The target is large ribosomal subunit protein bL9 from Haemophilus influenzae.

Target sequence: MQVILLDKIVHLGQVGDQVNVKSGFARNFLIPQGKAVMATKANIEHFEARRAELEATAAANLAAAQARAAEVTALGSVTIASKAGDEGRLFGAITTRDVAEAVTAAGVKIAKSEVRLPNGPIRTLGDHDVRFQLHGEVFAALDVIVVAE

Starting antibody Fv, numbered sequentially along each chain: VH: QVQLVQSGAEVKKPGSSVKVSCKASGGSFSNYLFSWVRQAPGQGLEWMGGILPIYGFINYAQKFQGRVTITADESTSTAYMELSSLRSEDTAVYYCARDLDDVFDPNPSETFNLDIWGQGTTVTVSS VL: QSALTQPASVSASPGQSITISCTGTSSDVVRLDYVSWYQQHPGKAPKLLIFDNNKRPSGVSHRFSGSKSGNTASLTISGLQAEDEADYYCASEAINEPMVFGTGTKVTVL

Here is the predicted structure of the unmutated complex.
């Protein structure tokens, strides 16, 4: 089955590409999830009429995410105070919500869903490398410095 | 040679959950659809759902929607199926299976065809 | 109530040919565009015999053949052997699901 991609799909193609895929994959995964449409004559014509708009929207979204990533990188670090015991272990944990709130308070609006904690919640004092996924292709990182209250 | 090795048999109480693993070895994992199929004693085969690990795309059979969770871990080449709110009717052998074609195959088969099967995992639900 | 109906059992003597039917209940429920067939011996996992209606995977005997006409797919086993005694399932795509299995057929070699 030939389909038109409505989103970038790694190893398959870009927005607007016409690709030949297993028919069952298109019908049961790509099309129902809004990732593609059948490459019928009507859909090809409809997509081409909208191509400039869809490409402009995708480019604007990418550029906005890149700008936020640069702002996160420019912060370099954020500091979170938390209660800890004598050996530097936190009484609780710092979650994606706590990181998102700290970065937002520092001037860059971040949702908790954009925060990536590769080792799970933070449970110790010190410097922690935290990552952010701001777009499918846009990532940022900064240090979260956890200090005793 | 590709093999699918599943976790061992489990005995569960009604209302609990079970999580079955399926480790792929000797072949590719991320680019294939992995399906879960169950078979109650003396009964036929039931497709429960499947996952394409490279994209995290999932399809659940309507019968199991809301009770089944299918996941995959690309770093360990392992698929998982978790069935919740277990009932005695869920007593079955649970198979994982890999589709015939890599999704990037230039000449794929037309639909899904379960080529490589795990040995099955017996789940018994009793009080 | 399965979307794909098979006879419950079929039997024949060694050397004979048998045909197992797989009938879709409605084109609004099952597609039947492309049918696969699976063999399952007692206590073992199923094995893919036929895909895309009539294609055999490598290592599957030429005694197994598939065909489709209208809303019915067929598996034919020619030159029946004792080892063919097993359960046989057809499978096809449903409207909203990538796979549904038939009710199954027990083949007995007399």
């Amino acid at each position: 089955m030939q389909v038109i991609l409505l989103d970038k799909i790694v190893h398959l193609g870009q927005v607007g590409d016409q690709v030949n895929v297993k028919s069952g994959f298109a019908r049961n995964f790509l099309i129902p999830q809004g990732k593609a449409v059948m490459a019928t004559k009507a859909n090809i014509e409809h997509f081409e009429a909208r191509r400039a708009e869809l490409e402009a929207t995708a480019a604007a979204n990418l550029a906005a995410a890149q700008a936020r990533a640069a702002e996160v990188t420019a912060l370099g670090s954020v500091t979170i105070a938390s209660k800890a015991g004598d050996e530097g272990r936190l009484f609780g944990a710092i979650t994606t919500r706590d990181v998102a709130e700290a970065v937002t308070a520092a001037g860059v609006k971040i949702a908790k869903s954009e925060v990536r904690l590769p080792n799970g919640p933070i449970r110790t004092l010190g410097d922690h490398d935290v990552r952010f996924q701001l777009h499918g292709e846009v990532f940022a990182a900064l240090d979260v410095i956890v200090v005793a209250e | 040679q590709v093999q699918l090795v599943q976790s061992g048999a489990e005995v569960k109480k009604p209302g609990s959950s079970v999580k079955v693993s399926c480790k792929a070895s000797g072949g590719s994992f991320s680019n294939y659809l992995f399906s879960w199929v169950r078979q109650a004693p003396g009964q036929g085969l039931e497709w429960m759902g499947g996952i394409l690990p490279i994209y995290g795309f999932i399809n659940y059979a309507q019968k199991f929607q809301g009770r089944v969770t299918i996941t995959a871990d690309e770093s360990t080449s392992t698929a998982y199926m978790e069935l919740s709110s277990l009932r005695s009717e869920d007593t079955a052998v649970y198979y994982c299976a890999r589709d015939l074609d890599d999704v990037f195959d230039p000449n794929p088969s037309e639909t899904f065809n379960l080529d490589i099967w795990g040995q099955g995992t017996t789940v018994t639900v009793s009080s | 109530q399965s979307a794909l109906t098979q006879p419950a059992s079929v039997s024949a003597s060694p050397g004979q040919s048998i045909t197992i039917s797989c009938t879709g209940t409605s084109s609004d429920v099952v597609r039947l565009d492309y049918v696969s067939w699976y063999q399952q011996h007692p206590g073992k996992a199923p094995k893919l015999l036929i895909f895309d209606n009539n294609k055999r995977p490598s290592g599957v005997s030429h005694r197994f053949s598939g065909s489709k006409s209208g809303n019915t797919a067929s598996l034919t086993i020619s030159g029946l052997q004792a080892e063919d005694e097993a359960d046989y399932y057809c499978a096809s795509e449903a409207i909203n699901e990538p796979m549904v299995f038939g009710t199954g057929t027990k083949v007995t070699v007399l």

Every structure and every change in binding here comes from a computer prediction, with nothing measured at the bench.

## Mutant 1: light-chain 95

We begin in CDR-L3 with light-chain Ile95Met, at a position where isoleucine has no consistent contact with the target. The mutant ranks about level with the start. Methionine finds no lasting partner either, and although heavy-chain Val103 now meets target Phe25, the starting design remains the running best.

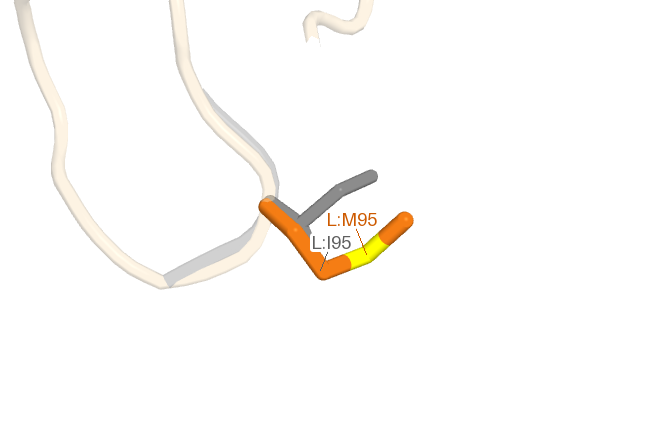
Light-chain Ile95Met, with the old binder overlaid on the new pose, the old side chain gray and the new one orange; target residues, blue in other close-ups, are too distant to draw. Each close-up shows one of several predicted models, with close polar atoms joined by dashes; the text follows the consensus of the predictions, so the two can differ.

## Mutant 2: light-chain 98

Along the same loop comes light-chain Pro98Leu, replacing a proline that rests against target Asn28. This substitution is predicted to strengthen binding, and it becomes the running best.

Leucine touches target Gly24 as well as Asn28, and the antibody settles into a shifted position. On the heavy chain, Tyr55 gains contact with target Phe29, Phe57 with target Asn28, and Val103 with target Phe25. In exchange, heavy-chain Leu33 leaves target Phe29, heavy-chain Phe57 leaves target Gln33, and heavy-chain Asn59 loses its hydrogen bond to the target's Asn28 backbone. Glycine leaves an exposed spot on the target helix, and leucine's longer reach may help cover it.

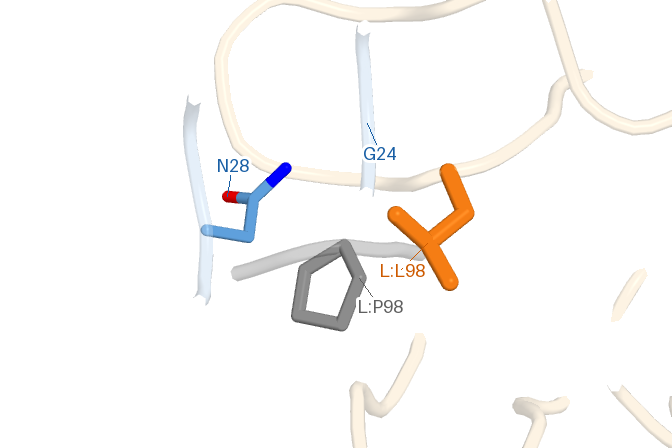
Light-chain Pro98Leu beside target Gly24 and Asn28.

## Mutant 3: heavy-chain 103 and 112

Now we cross to CDR-H3 for heavy-chain Val103Gln and Phe112Tyr. The valine touches target Phe25, while the phenylalanine lies against target Lys22, Gly24 and Phe25. By the score the pair is superior, so both substitutions join the running best.

Glutamine keeps the Phe25 contact, tyrosine keeps only Lys22 and Gly24, and heavy-chain Phe104 loses touch with target Leu12. These contacts don't explain the gain, and this mutant alone cannot tell us which substitution matters.

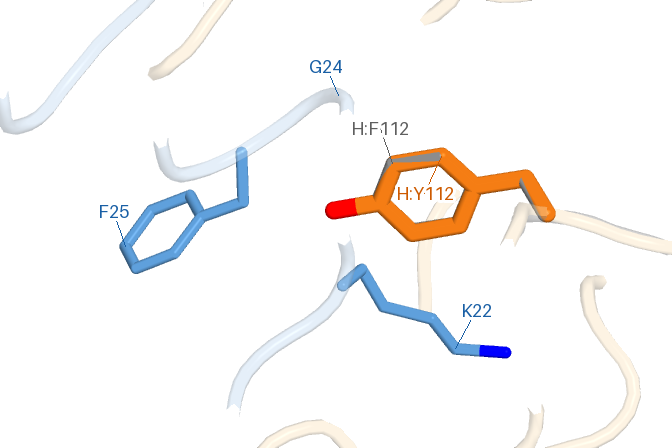
Heavy-chain Phe112Tyr with target Lys22, Gly24 and Phe25, the old binder overlaid on the new pose.

## Mutant 4: heavy-chain 101 and 110

What about heavy-chain Asp101Trp with Glu110Ser? The aspartate sits against target Lys22 and forms a salt bridge with it; the glutamate's backbone hydrogen-bonds to that of target Ser23.

This mutant ranks far worse and is dropped. The antibody can no longer be placed reliably, so we have no new contacts to read. Trading a charge partner of Lys22 for a bulky, neutral ring is a plausible cause, though the serine may contribute.

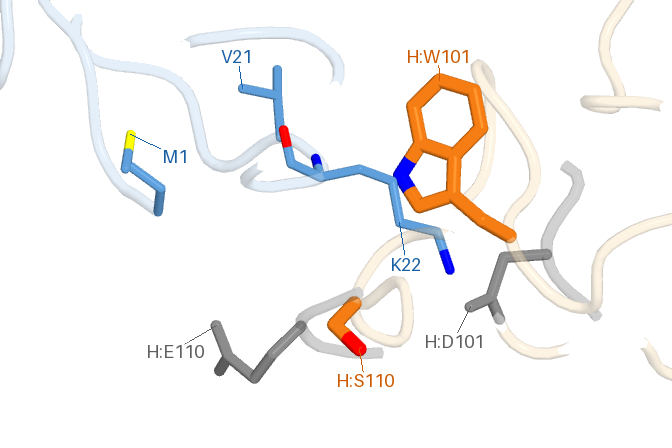
Heavy-chain Asp101Trp and Glu110Ser, superimposed on the earlier pose, with target Met1, Val21 and Lys22.

## Mutant 5: heavy-chain 103 and light-chain 31

Here heavy-chain Gln103Tyr accompanies light-chain Arg31Trp. The glutamine touches target Phe25, and the arginine, in CDR-L1, lies against target Arg27, positive charge beside positive charge.

The combination is predicted to weaken binding, and we leave it behind. Tyrosine still meets Phe25, but tryptophan only grazes Arg27. Perhaps the lost packing outweighs any relief from repulsion, or perhaps one of the large rings fits poorly.

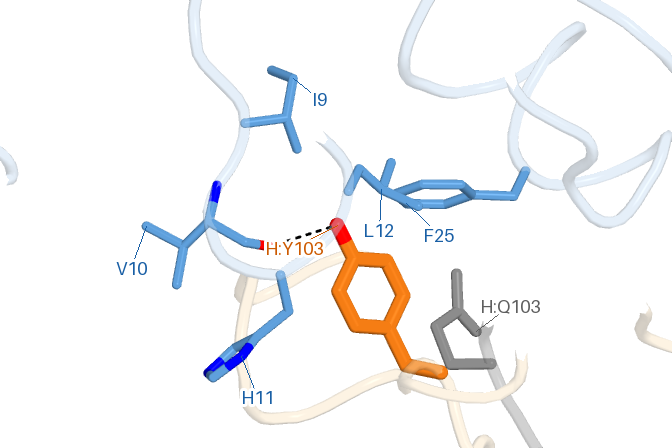
Heavy-chain Gln103Tyr among target Ile9, Val10, His11, Leu12 and Phe25.

## Mutant 6: heavy-chain 52 and 110

Next are heavy-chain Leu52Tyr and Glu110Arg. The leucine, in CDR-H2, contacts target Phe25, and the glutamate makes that backbone bond to target Ser23. The result is inferior by the score, so neither is kept.

Tyrosine retains Phe25, and arginine still bonds to Ser23 through its backbone. Around them, heavy-chain Tyr55 gains packing against target Val10, and heavy-chain Gln103 moves from target Phe25 to His11. Heavy-chain Pro108 and Tyr112 lose target Lys22 and Gly24, respectively. CDR-H3 may be less well seated, whether from added bulk or reversed charge.

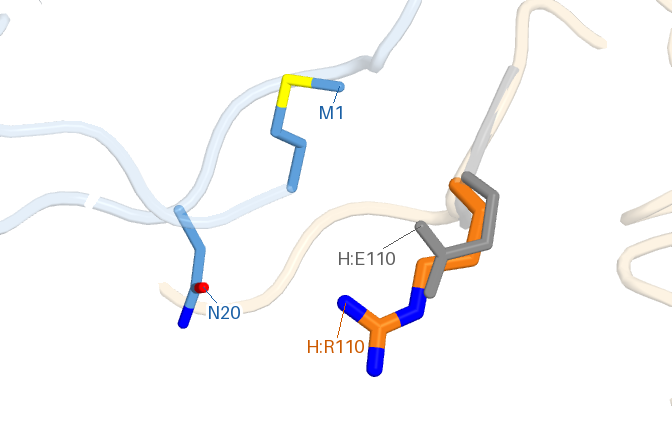
Heavy-chain Glu110Arg with target Met1 and Asn20.

## Mutant 7: light-chain 93

Back in CDR-L3, we have light-chain Glu93Pro. This glutamate touches target Ser23 and hydrogen-bonds both to it and to the backbone of target Gly24. The mutant ranks worse, and the running best stands.

Proline holds on to nothing on the target, and the antibody shifts. A carboxylate is well suited to accepting hydrogen bonds at the start of a helix, where Ser23 and Gly24 sit, so losing it probably accounts for the decline.

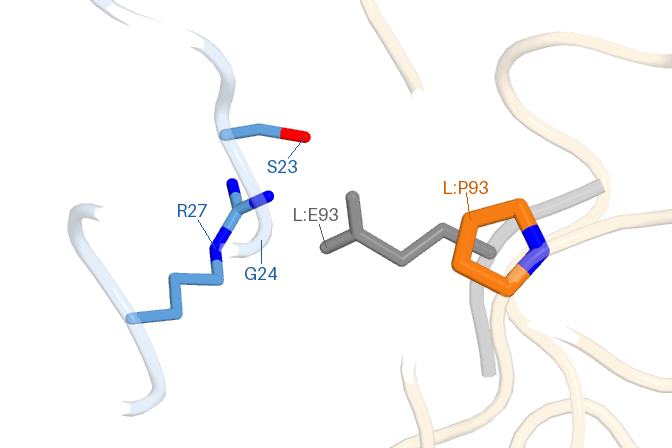
Light-chain Glu93Pro near target Ser23, Gly24 and Arg27.

## Mutant 8: heavy-chain 103

Heavy-chain Gln103Val restores the original residue where glutamine touches target Phe25. Predicted binding is essentially unchanged, so glutamine stays.

Valine makes the same contact. Notice that this separates the pair in mutant 3: since glutamine is dispensable, heavy-chain Phe112Tyr is the likely source of that gain.

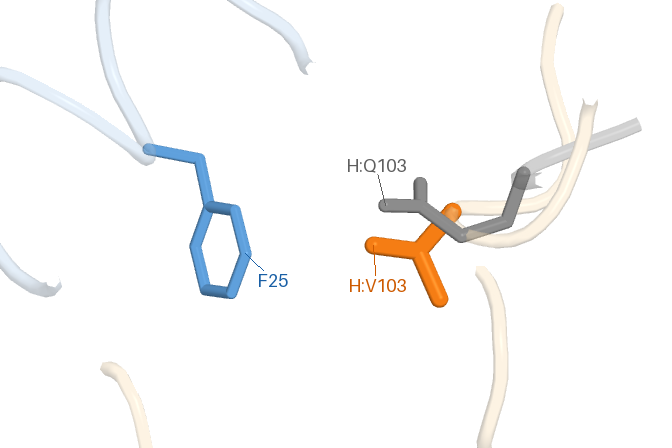
Heavy-chain Gln103Val beside target Phe25.

## Mutant 9: light-chain 30 and 31

In CDR-L1, light-chain Val30Ala comes with Arg31Tyr. The valine has no regular partner on the target, and the arginine leans on target Arg27. By the score it is roughly a tie, and we carry neither forward.

Alanine also stays out of the interface, while tyrosine maintains the packing against Arg27. Removing the like charge brings no evident benefit, which suggests that the repulsion costs little.

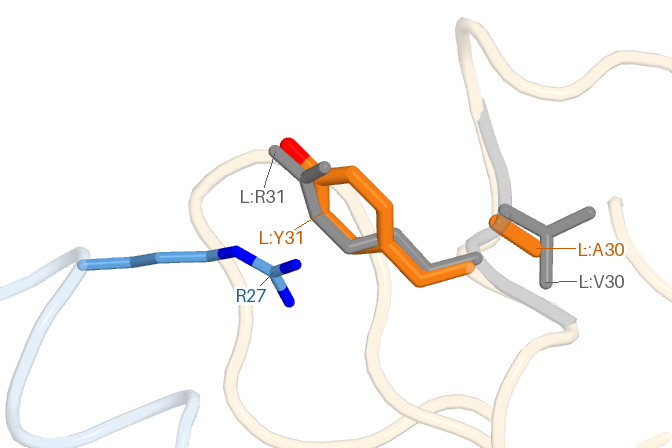
Light-chain Arg31Tyr and Val30Ala with target Arg27.

## Mutant 10: heavy-chain 55

Heavy-chain Tyr55Phe removes a hydroxyl from CDR-H2. The tyrosine nestles against target Ile9, Phe25 and Phe29 and hydrogen-bonds to the backbone of target Val10. The mutant ranks about the same, leaving tyrosine in the running best.

Phenylalanine preserves the hydrophobic contacts without the hydrogen bond, so the ring seems to matter more than its hydroxyl.

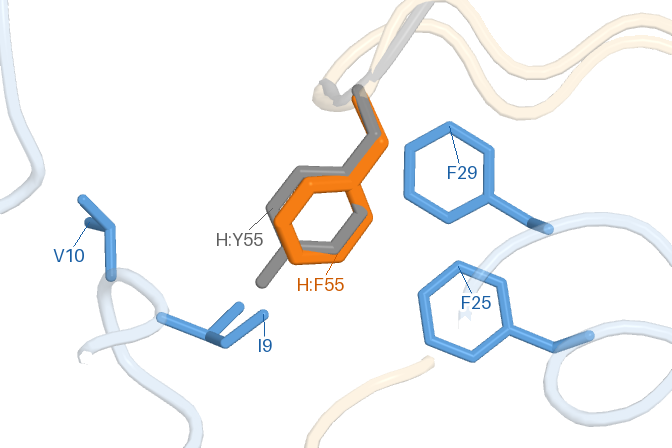
Heavy-chain Tyr55Phe with target Ile9, Val10, Phe25 and Phe29, the old binder overlaid on the new pose.

## Mutant 11: heavy-chain 108

With heavy-chain Pro108His, we replace a CDR-H3 proline lying along target Asn20, Val21 and Lys22. Binding is predicted to hold steady, and proline is retained.

Histidine covers the same stretch and adds a hydrogen bond to the Asn20 backbone, while heavy-chain Phe104 regains target Leu12. The new bond may simply repay the cost of taking polar groups out of water.

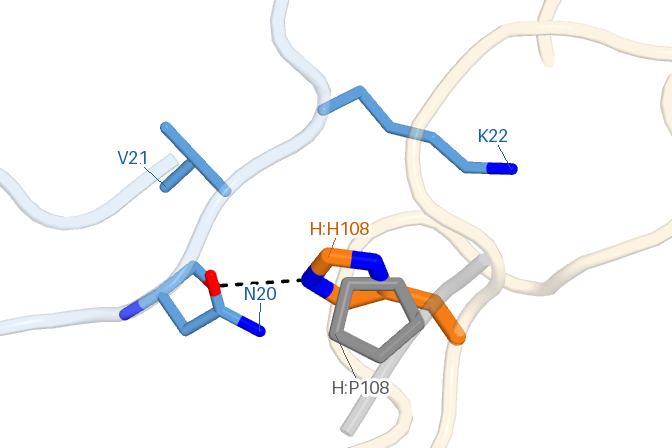
Heavy-chain Pro108His alongside target Asn20, Val21 and Lys22.

## Mutant 12: heavy-chain 99

Consider heavy-chain Asp99Tyr, at a CDR-H3 aspartate that forms a salt bridge with target Lys22. This is predicted to weaken binding greatly, and it is discarded.

No dependable arrangement of the complex emerges. Because this is a single substitution, we can pin the loss on this position. The lysine probably needs the negative charge, although tyrosine's bulk could also be at fault.

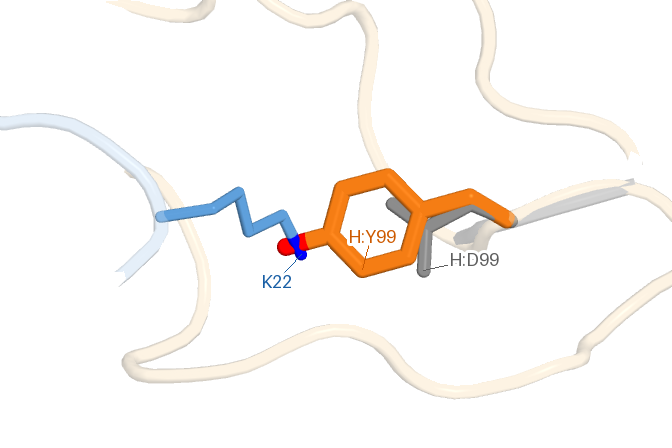
Heavy-chain Asp99Tyr, superimposed on the earlier pose, with target Lys22.

## Mutant 13: heavy-chain 54 and 111

Now take heavy-chain Ile54Gln and Thr111Trp. The isoleucine, in CDR-H2, just brushes target His11; the threonine, in CDR-H3, hydrogen-bonds through its backbone to target Lys22. The pair is far inferior by the score and goes no further.

Locally, contact grows. Glutamine settles against His11, and tryptophan keeps the backbone bond while spreading over target Ser23, Gly24 and Arg27. Heavy-chain Tyr112 also gains a hydrogen bond to the target's Phe25 backbone. But light-chain Glu93 loses its whole grip on Ser23 and Gly24. Tryptophan plausibly crowds it out, though we have not seen either substitution alone.

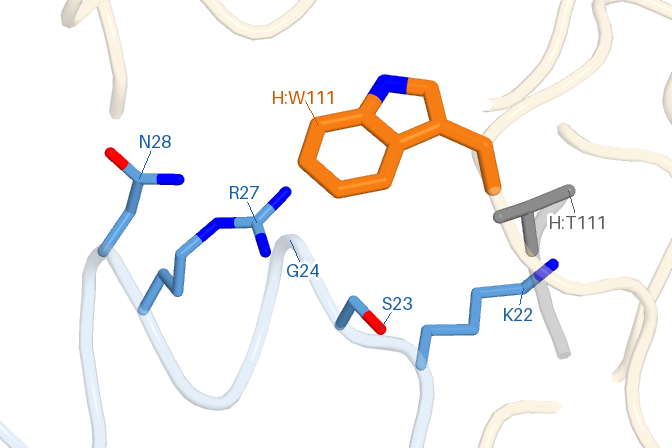
Heavy-chain Thr111Trp with target Lys22, Ser23, Gly24, Arg27 and Asn28.

## Mutant 14: heavy-chain 57

Heavy-chain Phe57Ser takes away a CDR-H2 ring that contacts target Phe25, Asn28 and Phe29. The ranking hardly moves, and the running best keeps phenylalanine.

Serine touches only Phe29. Heavy-chain Tyr55 loses that target residue, but heavy-chain Asn59 and light-chain Leu98 pick it up, so neighbours may compensate for the missing ring.

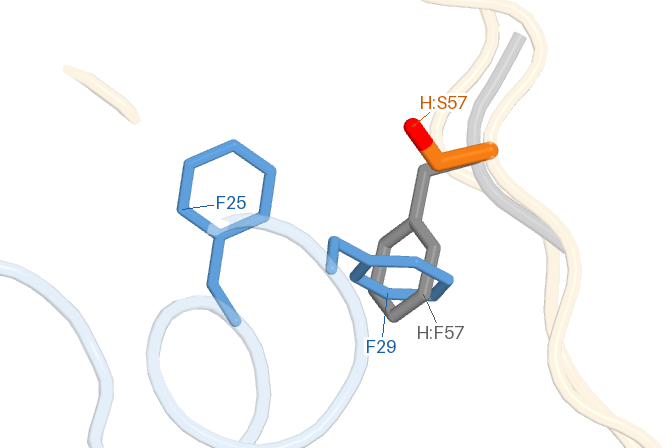
Heavy-chain Phe57Ser with target Phe25 and Phe29, the old binder overlaid on the new pose.

## Mutant 15: light-chain 93 and 96

Light-chain Glu93Thr and Asn96Thr arrive together in CDR-L3. Recall that the glutamate hydrogen-bonds to target Ser23 and Gly24; the asparagine only skims target Asn28. This mutant ranks worse and is set aside.

Light-chain Thr96 is just as peripheral as before, while Thr93 makes no sustained contact. As with proline in mutant 7, the missing glutamate bonds are the likelier explanation, since threonine is uncharged and probably too short to reach.

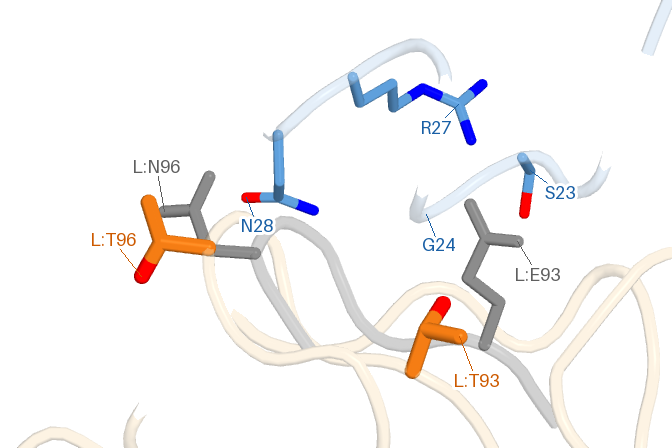
Light-chain Glu93Thr and Asn96Thr with target Ser23, Gly24, Arg27 and Asn28.

## Mutant 16: heavy-chain 109 and 113

We return to CDR-H3 for heavy-chain Ser109Tyr and Asn113Tyr. The serine hydrogen-bonds to target Lys22, which the asparagine scarcely reaches. Predicted binding weakens sharply, so both original residues stay.

The antibody adopts a different orientation, with heavy-chain Tyr109 only glancing off Lys22 and Tyr113 lacking a stable partner. The space around the lysine may be too tight for these rings, but we cannot divide the blame.

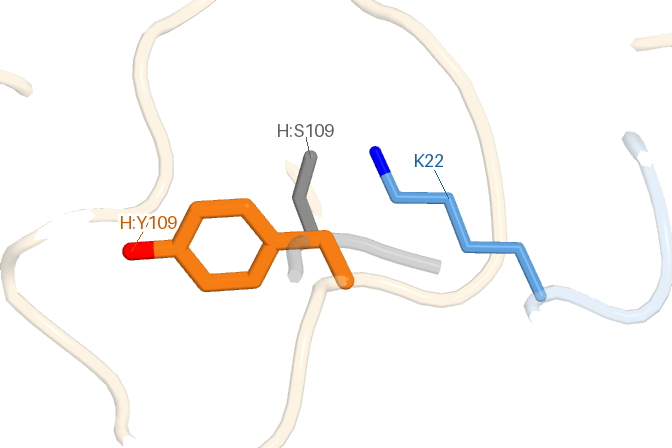
Heavy-chain Ser109Tyr with target Lys22, the old binder overlaid on the new pose.

## Mutant 17: light-chain 98

Light-chain Leu98Ser puts a small polar residue where leucine covers target Gly24. It ranks far worse, and leucine stays.

The predicted placement is too uncertain to give contacts. Still, leucine outranks both proline and serine here, consistent with a need for a hydrophobic side chain long enough to reach the helix.

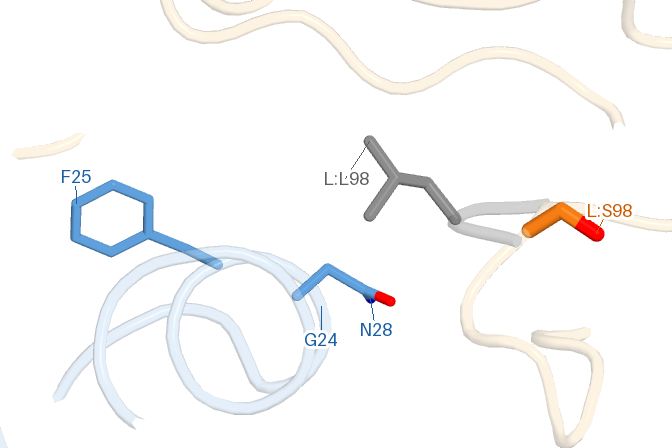
Light-chain Leu98Ser, superimposed on the earlier pose, with target Gly24, Phe25 and Asn28.

## What the target asks of a binder

The overall best is mutant 3, carrying light-chain Pro98Leu with heavy-chain Val103Gln and Phe112Tyr. It ranks far better than the start, and its interface is predicted with moderate confidence.

Final sequence: VH: QVQLVQSGAEVKKPGSSVKVSCKASGGSFSNYLFSWVRQAPGQGLEWMGGILPIYGFINYAQKFQGRVTITADESTSTAYMELSSLRSEDTAVYYCARDLDDQFDPNPSETYNLDIWGQGTTVTVSS VL: QSALTQPASVSASPGQSITISCTGTSSDVVRLDYVSWYQQHPGKAPKLLIFDNNKRPSGVSHRFSGSKSGNTASLTISGLQAEDEADYYCASEAINELMVFGTGTKVTVL

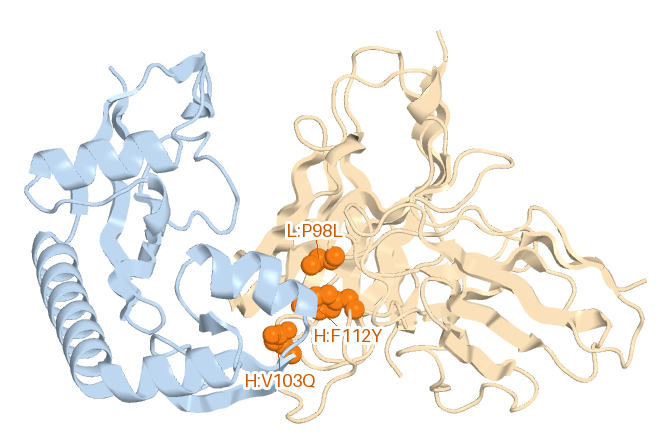
The whole final complex, with the target pale blue, the binder pale orange and side chains that differ from the start as orange spheres.

So what do the predictions favor? First, a compact, acidic setting for target Lys22: salt bridges from heavy-chain Asp99 and Asp101, with hydrogen bonds from heavy-chain Ser109 and the Thr111 backbone. The evidence is cleanest for Asp99, the only one of these changed alone.

Second, they favor a close fit at the start of the target helix, around Ser23 and Gly24. That means glutamate at light-chain 93 for hydrogen bonding, leucine at light-chain 98 for hydrophobic cover, and tyrosine over phenylalanine at heavy-chain 112.

The hydrophobic patch around target Phe25 and Phe29, met by heavy-chain Leu52, Tyr55, Phe57 and Gln103, looks more forgiving. Heavy-chain 55 accepts tyrosine or phenylalanine, 57 tolerates serine, and 103 takes valine or glutamine. The predictions argue against replacing the lysine's small polar partners with bulky aromatics, putting serine at light-chain 98, or removing or crowding light-chain Glu93, even in exchange for more contact elsewhere.